User: A phenylalanine on one helix of the DUF2199 domain-containing protein from Pelagibaculum spongiae lies in a patch of oily side chains bordered by aspartates and lysines. I want to understand how a nanobody might fit there.

The target sequence is: MQDLTFDQPEHAQSIAEEERDARVILDSDLCAIDKQHFFIRAVLLIPVLESEEHLGFGIWISQEKAHFANYLDNYDTNEIGPFIGSLANELKYDGISTLSLKTMVHFQGSGQRPLVVLDQSDHPLYLAQESGITMDRAWEITHDYLG

The starting nanobody is: QVQLVESGGGLVQAGGSLRLSCAASGRTSKIVAMGWFRQAPGKEREIVGAIVTIVDLIYYADSVRGRVTISRDYAQNTVYLQMNSLKPEDTAVYYCAAQLHFGGGGYKPIGPYDYWGQGTQVTVSS

How does it sit?

Reply: Its CDR1 loop meets target D21, A22, V24, I25 and K35. CDR2 covers that phenylalanine, F68, and nearby F38, while CDR3 reaches across I25, L30, F68 and L72. Numbering is sequential along each chain, with no antibody scheme. All structures and binding changes here are a computer model's predictions, not measurements. Each trial edits the nanobody and is compared with the parent, the best design so far.

User: The first trial is G106W+Y107G in CDR3. G106 grazes target L30 and Y75, and Y107 rests on target L72. What happens?

Reply: Predicted affinity stays about level, so the parent stands. W106 lies against target Y75, while G107 all but lets go of L72. One aromatic contact may simply make up for the other.

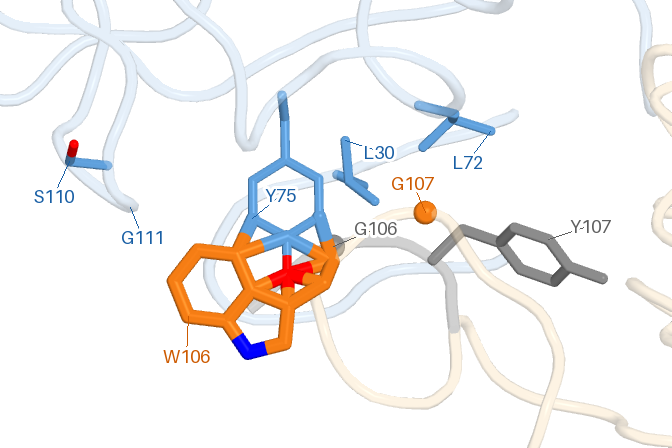
G106W+Y107G near target L30, L72 and Y75, with old side chains gray, new ones orange and target residues blue. Here and below, any dashes link polar atoms that lie close in one sampled model; the text counts only contacts that most of the models share.

User: What about I54K+V55W+K108R? In CDR2, I54 touches target K35 and F38, and V55 touches target F38, K65, F68 and A69. K108 has no steady partner.

Reply: The variant underperforms badly in silico, and the model cannot place it reliably. Plausibly, lysine brings a positive charge too near target K35, or tryptophan overfills valine's space.

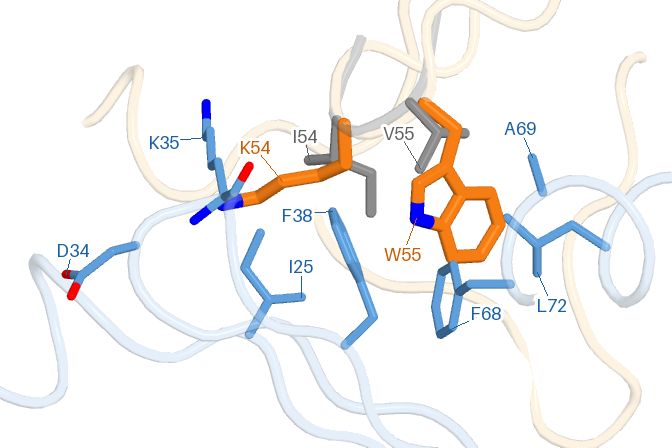
I54K+V55W laid onto the parent's pose, near target K35, F38, F68 and A69.

User: How does V52I+F102Q+G105I fare? F102 contacts target I25, D27, L30, F68 and L72. V52 only brushes target L72, and G105 skims target Y75 and D76.

Reply: Predicted affinity falls steeply, with no trustworthy pose. Replacing a ring in an oily patch with a polar amide is a likely cost, though either isoleucine could contribute.

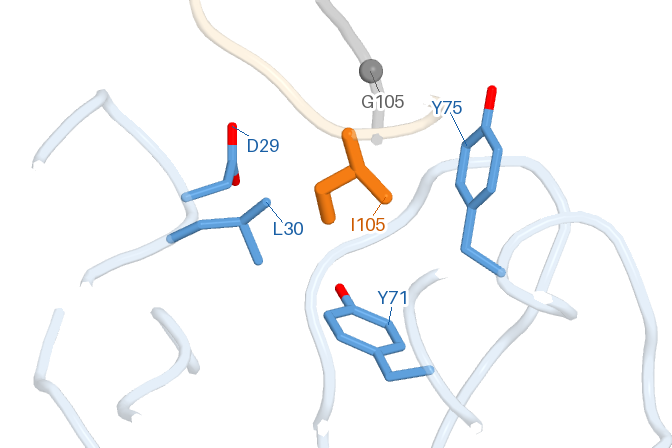
G105I near target D29, L30, Y71 and Y75.

User: And Y107F+P109S? Y107 rests on target L72, while P109 makes no lasting contact.

Reply: This pair outperforms the parent in silico and replaces it. F107 meets target L72 and D73, and binder F102 adds target C31 and A32, although binder I31 loses a backbone hydrogen bond to target K35. Shedding the hydroxyl may let the ring settle better. S109 stays off the target, but could help by relaxing the loop.

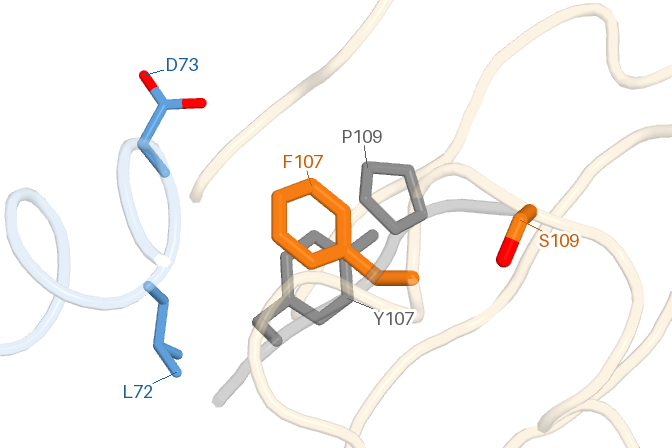
Y107F+P109S near target L72 and D73, with the old binder laid onto the new pose.

User: Next is I54L+G111E+P112G. I54 touches target K35 and F38, and the other two have no steady contact.

Reply: These edits are predicted to diminish binding. L54 adds target A32 just as binder F102 loses it, so leucine's different branching may displace a neighbor. Changes in loop shape could matter too.

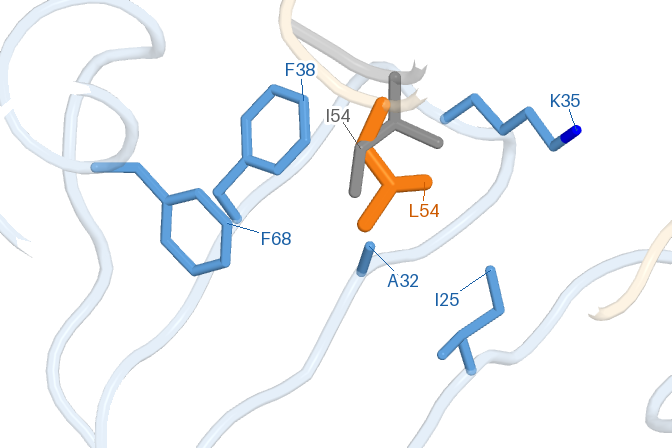
I54L among target I25, A32, K35, F38 and F68.

User: What does D56F+F102Y+G104L do? F102 now covers target I25, D27, L30, C31, A32 and F68. D56 grazes target K65, and G104 grazes target L30, L72 and Y75.

Reply: Predicted affinity falls sharply. Y102 shifts to target L30, L72 and Y75, with a backbone hydrogen bond to D27, and binder I54 leaves target K35 and F38. F56 finds no steady partner and L104 hardly reaches the target, so the added bulk seems to buy little.

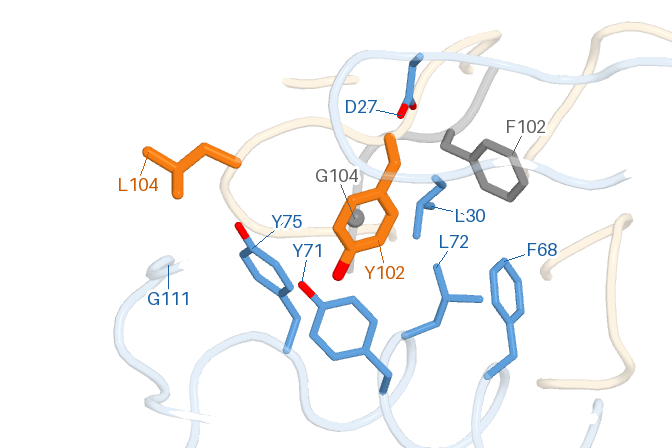
F102Y+G104L near target D27, L30, F68, L72 and Y75.

User: Consider R27D+V55Y+L57M. R27 forms a salt bridge with target D21, V55 touches target F38, K65 and A69, and L57 lies against target L72 and D73.

Reply: It underperforms heavily in silico and yields no dependable pose. Aspartate would repel target D21, which arginine attracts, and another large ring at binder position 55 may not fit. The causes cannot be separated.

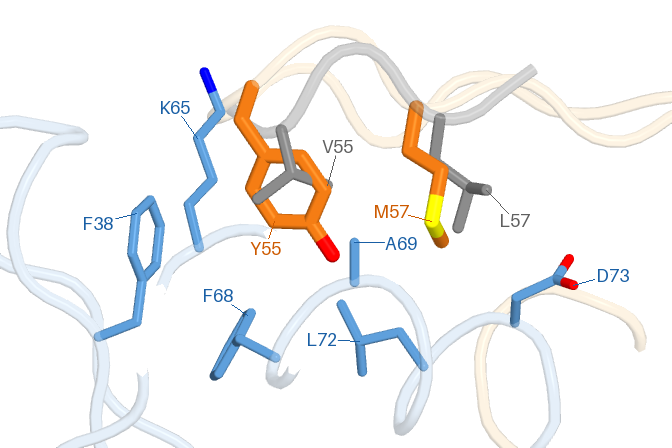
V55Y+L57M near target F38, K65, F68, A69, L72 and D73.

User: How about V32I+I54L? V32 leans on target I25, and I54 on target K35 and F38.

Reply: Predicted binding is essentially unchanged, and the parent stays. I32 keeps target I25, and L54 adds target A32 and F68. Binder F102 gives up target I25 while gaining L72, so the contacts seem more redistributed than improved.

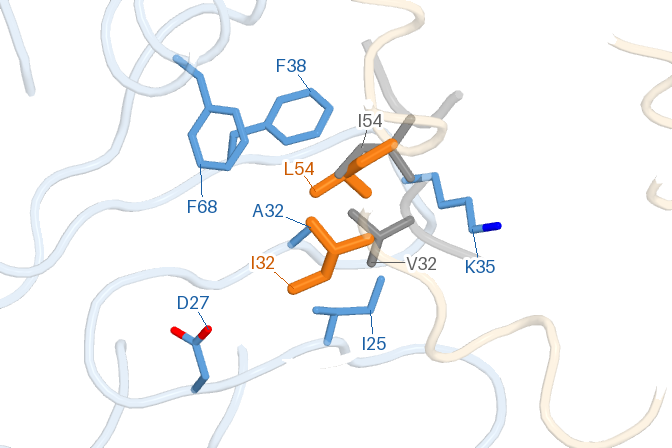
V32I+I54L near target I25, A32, K35, F38 and F68.

User: What follows from R27D+F102M+K108R? R27 pairs with target D21, and F102 covers the patch around target I25, L30 and F68. In this parent, K108 makes a salt bridge to target D73 and a hydrogen bond to its backbone.

Reply: The set is predicted to diminish binding greatly. Binder D27 has no steady contact, while R108 keeps the bridge to target D73 without the hydrogen bond. M102 still reaches target I25, L30 and F68, but covers less. The charge reversal and the missing ring are both plausible costs.

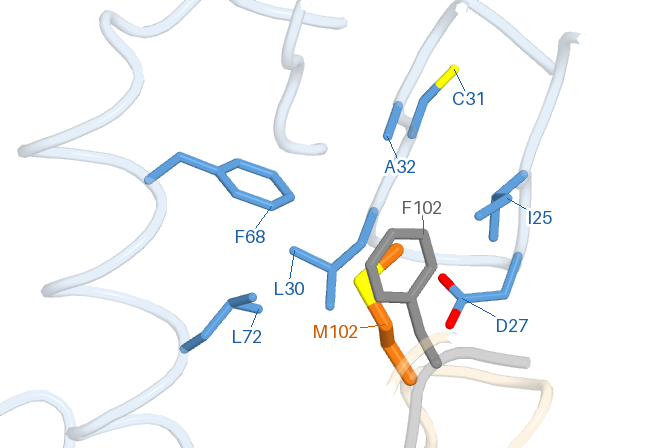
F102M among target I25, D27, L30, F68 and L72.

User: And R27T+T28A+F102W? R27 and F102 start as before, and T28's backbone hydrogen-bonds to target K35.

Reply: Predicted affinity falls. Neither T27 nor A28 holds on to the target. W102 contacts target D27, L30, F68 and L72, so a larger ring can be accommodated, but it apparently does not offset the lost CDR1 contacts.

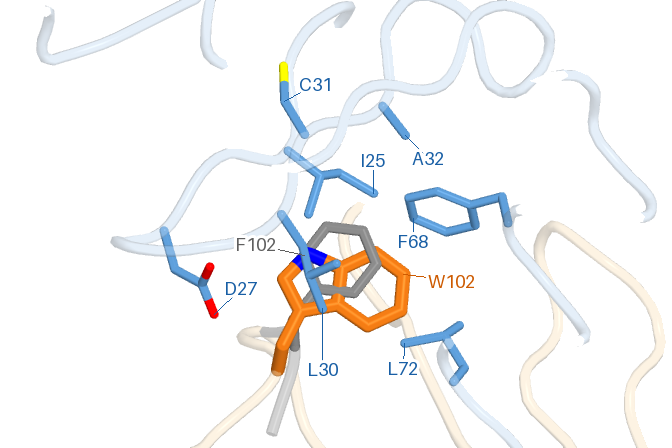
F102W among target I25, D27, L30, F68 and L72.

User: The next trial is V32I+G111E+P112G. V32 touches target I25, while G111 and P112 have no steady partners.

Reply: This combination is predicted to boost binding and becomes the parent. I32 stays on target I25, and E111 and G112 stay off the target. Binder S29 and K30 gain hydrogen bonds to the backbone of target D21 and R20 respectively, and binder I54 moves from target F38 to F68. The extra carbon at position 32 and a more flexible CDR3 may reseat the loops. All three edits appeared earlier alongside I54L without a gain, which suggests leucine was a drag.

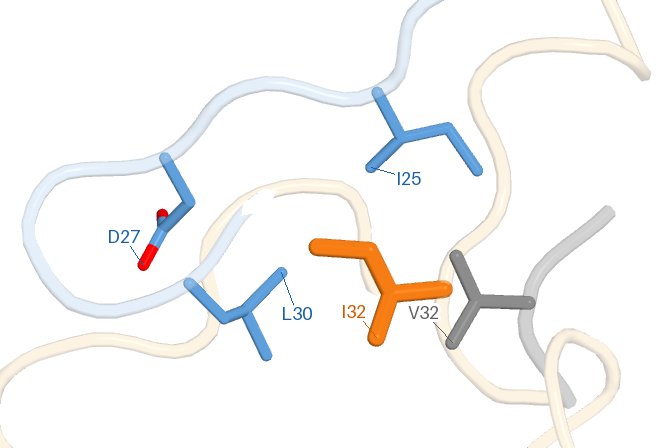
V32I near target I25, D27 and L30.

User: What about I54L+F107W? I54 now rests on target F68, and F107 on target L72 and D73.

Reply: It underperforms the parent in silico. L54 adds target I25 and A32, while W107 keeps target L72 and hydrogen-bonds to its backbone but leaves D73. The contacts do not clearly explain the drop, though L54 again spreads wider without a predicted benefit.

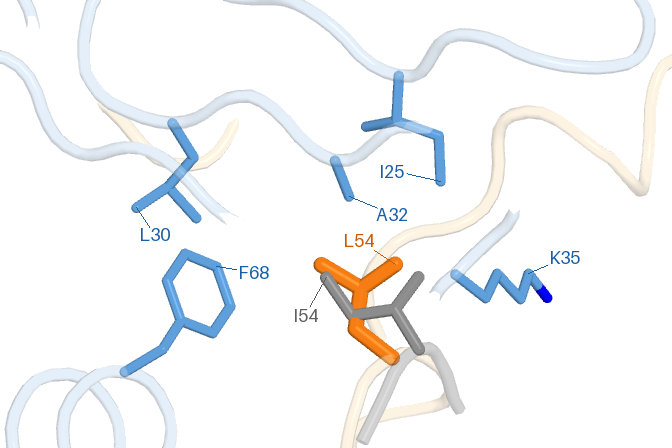
I54L among target I25, L30, A32, K35 and F68.

User: How does I31G+L57P+F107Q turn out? I31 brushes target I25, and both L57 and F107 lie against target L72 and D73.

Reply: There is a large fall in predicted affinity. G31 still only brushes target I25, and P57 loses steady contact. Q107 touches target L72 and hydrogen-bonds to D73, which is probably poor compensation for two oily side chains. Proline may also distort CDR2.

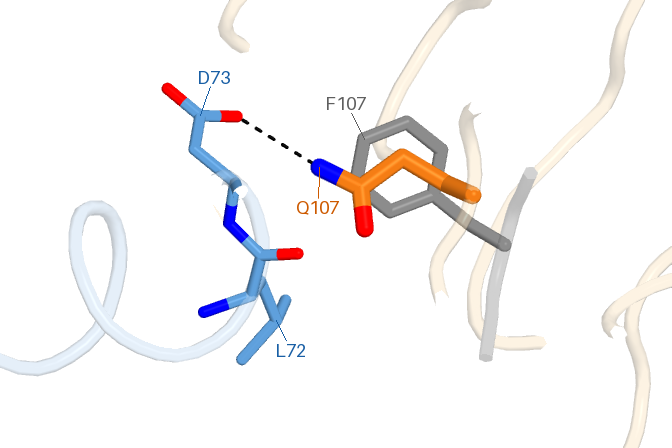
F107Q beside target L72 and D73.

User: And S29G+I32L+F107L? S29 hydrogen-bonds to the backbone of target D21 and touches A22. I32 meets target I25, and F107 meets target L72 and D73.

Reply: The variant falls far short in silico. L32 keeps target I25, but G29 loses serine's contacts, and the salt bridge from binder R27 to target D21 disappears. L107 scarcely reaches target L72. Both CDR1 and CDR3 appear to loosen.

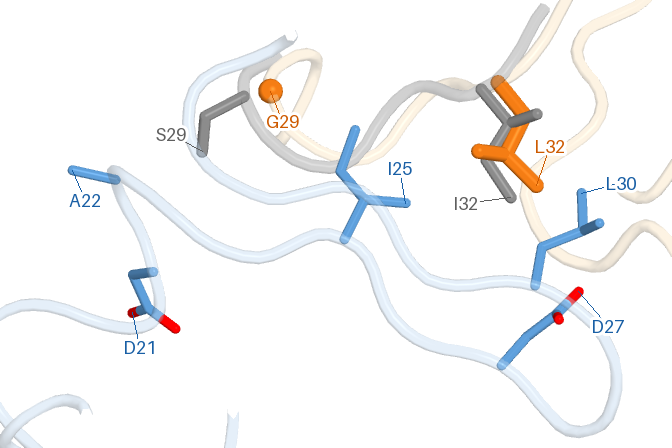
S29G+I32L near target D21, A22, I25, D27 and L30.

User: What of K30H+L100Y+F102Q? K30 lies against target D21 and hydrogen-bonds to the backbone of target R20 and V24. L100 grazes target D27. F102 bonds through its backbone to that aspartate and touches target L30, L72 and Y75.

Reply: Predicted affinity falls. H30 bonds to the backbone of target D21 instead, and Y100 remains peripheral. Q102 keeps the backbone bond and target L30 and Y75, but trades L72 for D29. Histidine probably lacks lysine's reach, and glutamine the ring's oily surface.

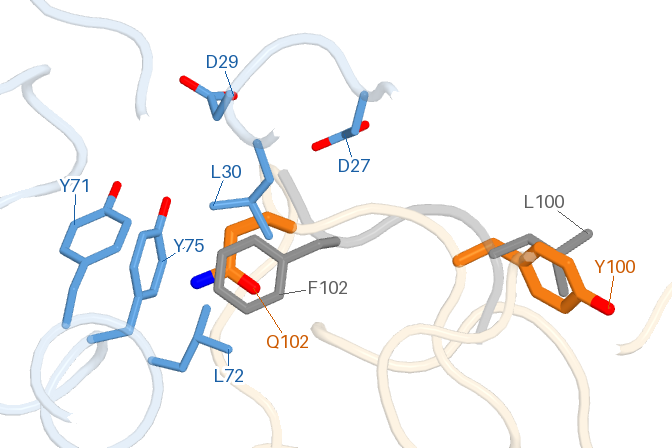
L100Y+F102Q near target D27, D29, L30, L72 and Y75.

User: I32V+F107Y restores two starting residues. I32 touches target I25, and F107 touches target L72 and D73. What is the result?

Reply: The reversal is predicted to diminish binding sharply. V32 still meets target I25, and Y107 keeps target L72 and hydrogen-bonds to D73. Binder K30 loses its bond to target R20, and binder F102 shifts from target Y75 toward I25 and F68. These modest changes do not explain so large a drop, but at least one of I32 and F107 evidently matters.

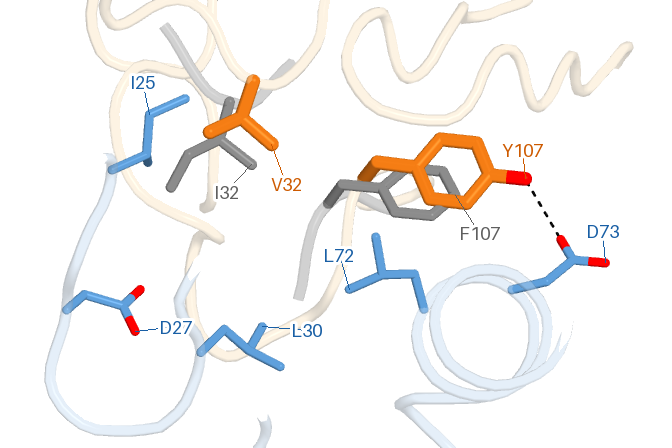
I32V+F107Y near target I25, L30, L72 and D73.

User: How about G103Y+G104V? These glycines make backbone hydrogen bonds to target D27 and Y75, respectively.

Reply: The pair underperforms severely in silico. Both bonds vanish, with Y103 finding no steady partner and V104 just skimming target Y75. Glycine allows backbone angles that other residues resist, and this turn probably relies on them.

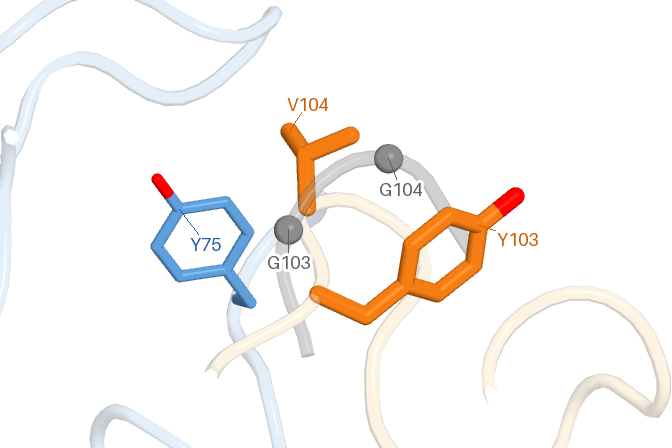
G103Y+G104V near target Y75, with the old binder laid onto the new pose.

User: And K30E+V55W+G103H? K30 bonds to the backbone of target R20 and V24 beside D21. V55 contacts target F38, K65, F68 and A69, and G103 bonds to target D27.

Reply: Predicted affinity falls a long way, and no reliable pose emerges. Glutamate would put a negative charge beside target D21, tryptophan may crowd valine's niche, and histidine may strain the glycine turn.

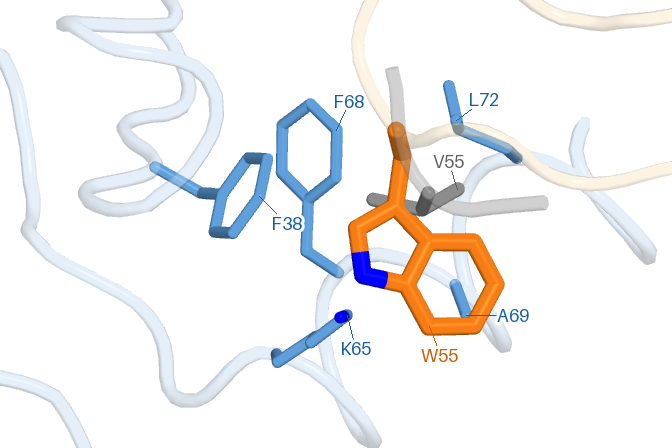
V55W near target F38, K65, F68, A69 and L72.

User: Which design comes out best overall?

Reply: The one carrying V32I+Y107F+P109S+G111E+P112G. It far outperforms the start in silico, with a confidently predicted interface, although framework R72 sits near the like charge of target K35.

Its sequence is: QVQLVESGGGLVQAGGSLRLSCAASGRTSKIIAMGWFRQAPGKEREIVGAIVTIVDLIYYADSVRGRVTISRDYAQNTVYLQMNSLKPEDTAVYYCAAQLHFGGGGFKSIEGYDYWGQGTQVTVSS

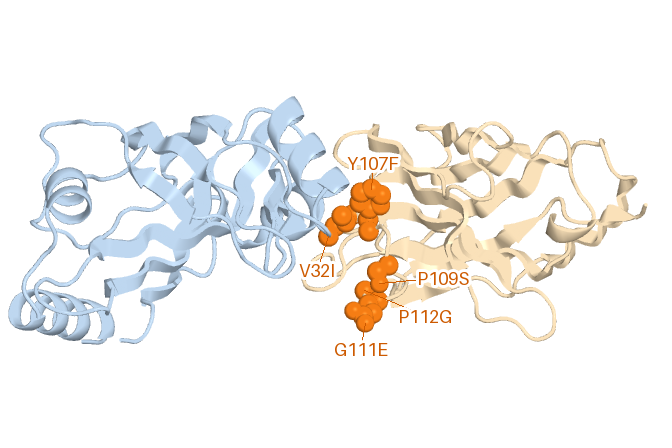
The whole final complex, with the target pale blue, the binder pale orange and side chains that differ from the start as orange spheres.

User: So what does this target want from a binder?

Reply: The predictions favor closely fitted oily side chains flanked by polar anchors, though edits always come in groups, so each preference is an inference.

In the oily center, they favor binder I32 against target I25, I54 against F68, and a small V55 between F38 and the helix bearing F68. Binder L57 and F107 cover target L72 and D73, and binder F102 spans target L30, L72 and Y75.

At the edges, they favor positive binder R27 and K30, with S29, around target D21, and binder K108 at target D73. Binder G103 and G104 let the backbone bond to target D27 and Y75. Binder S109, E111 and G112 accompany the predicted gains without steady target contact.

They argue against acidic residues near target D21, large rings at binder position 55, leucine at 54, replacing either phenylalanine, and bulky side chains in the glycine turn at 103 and 104.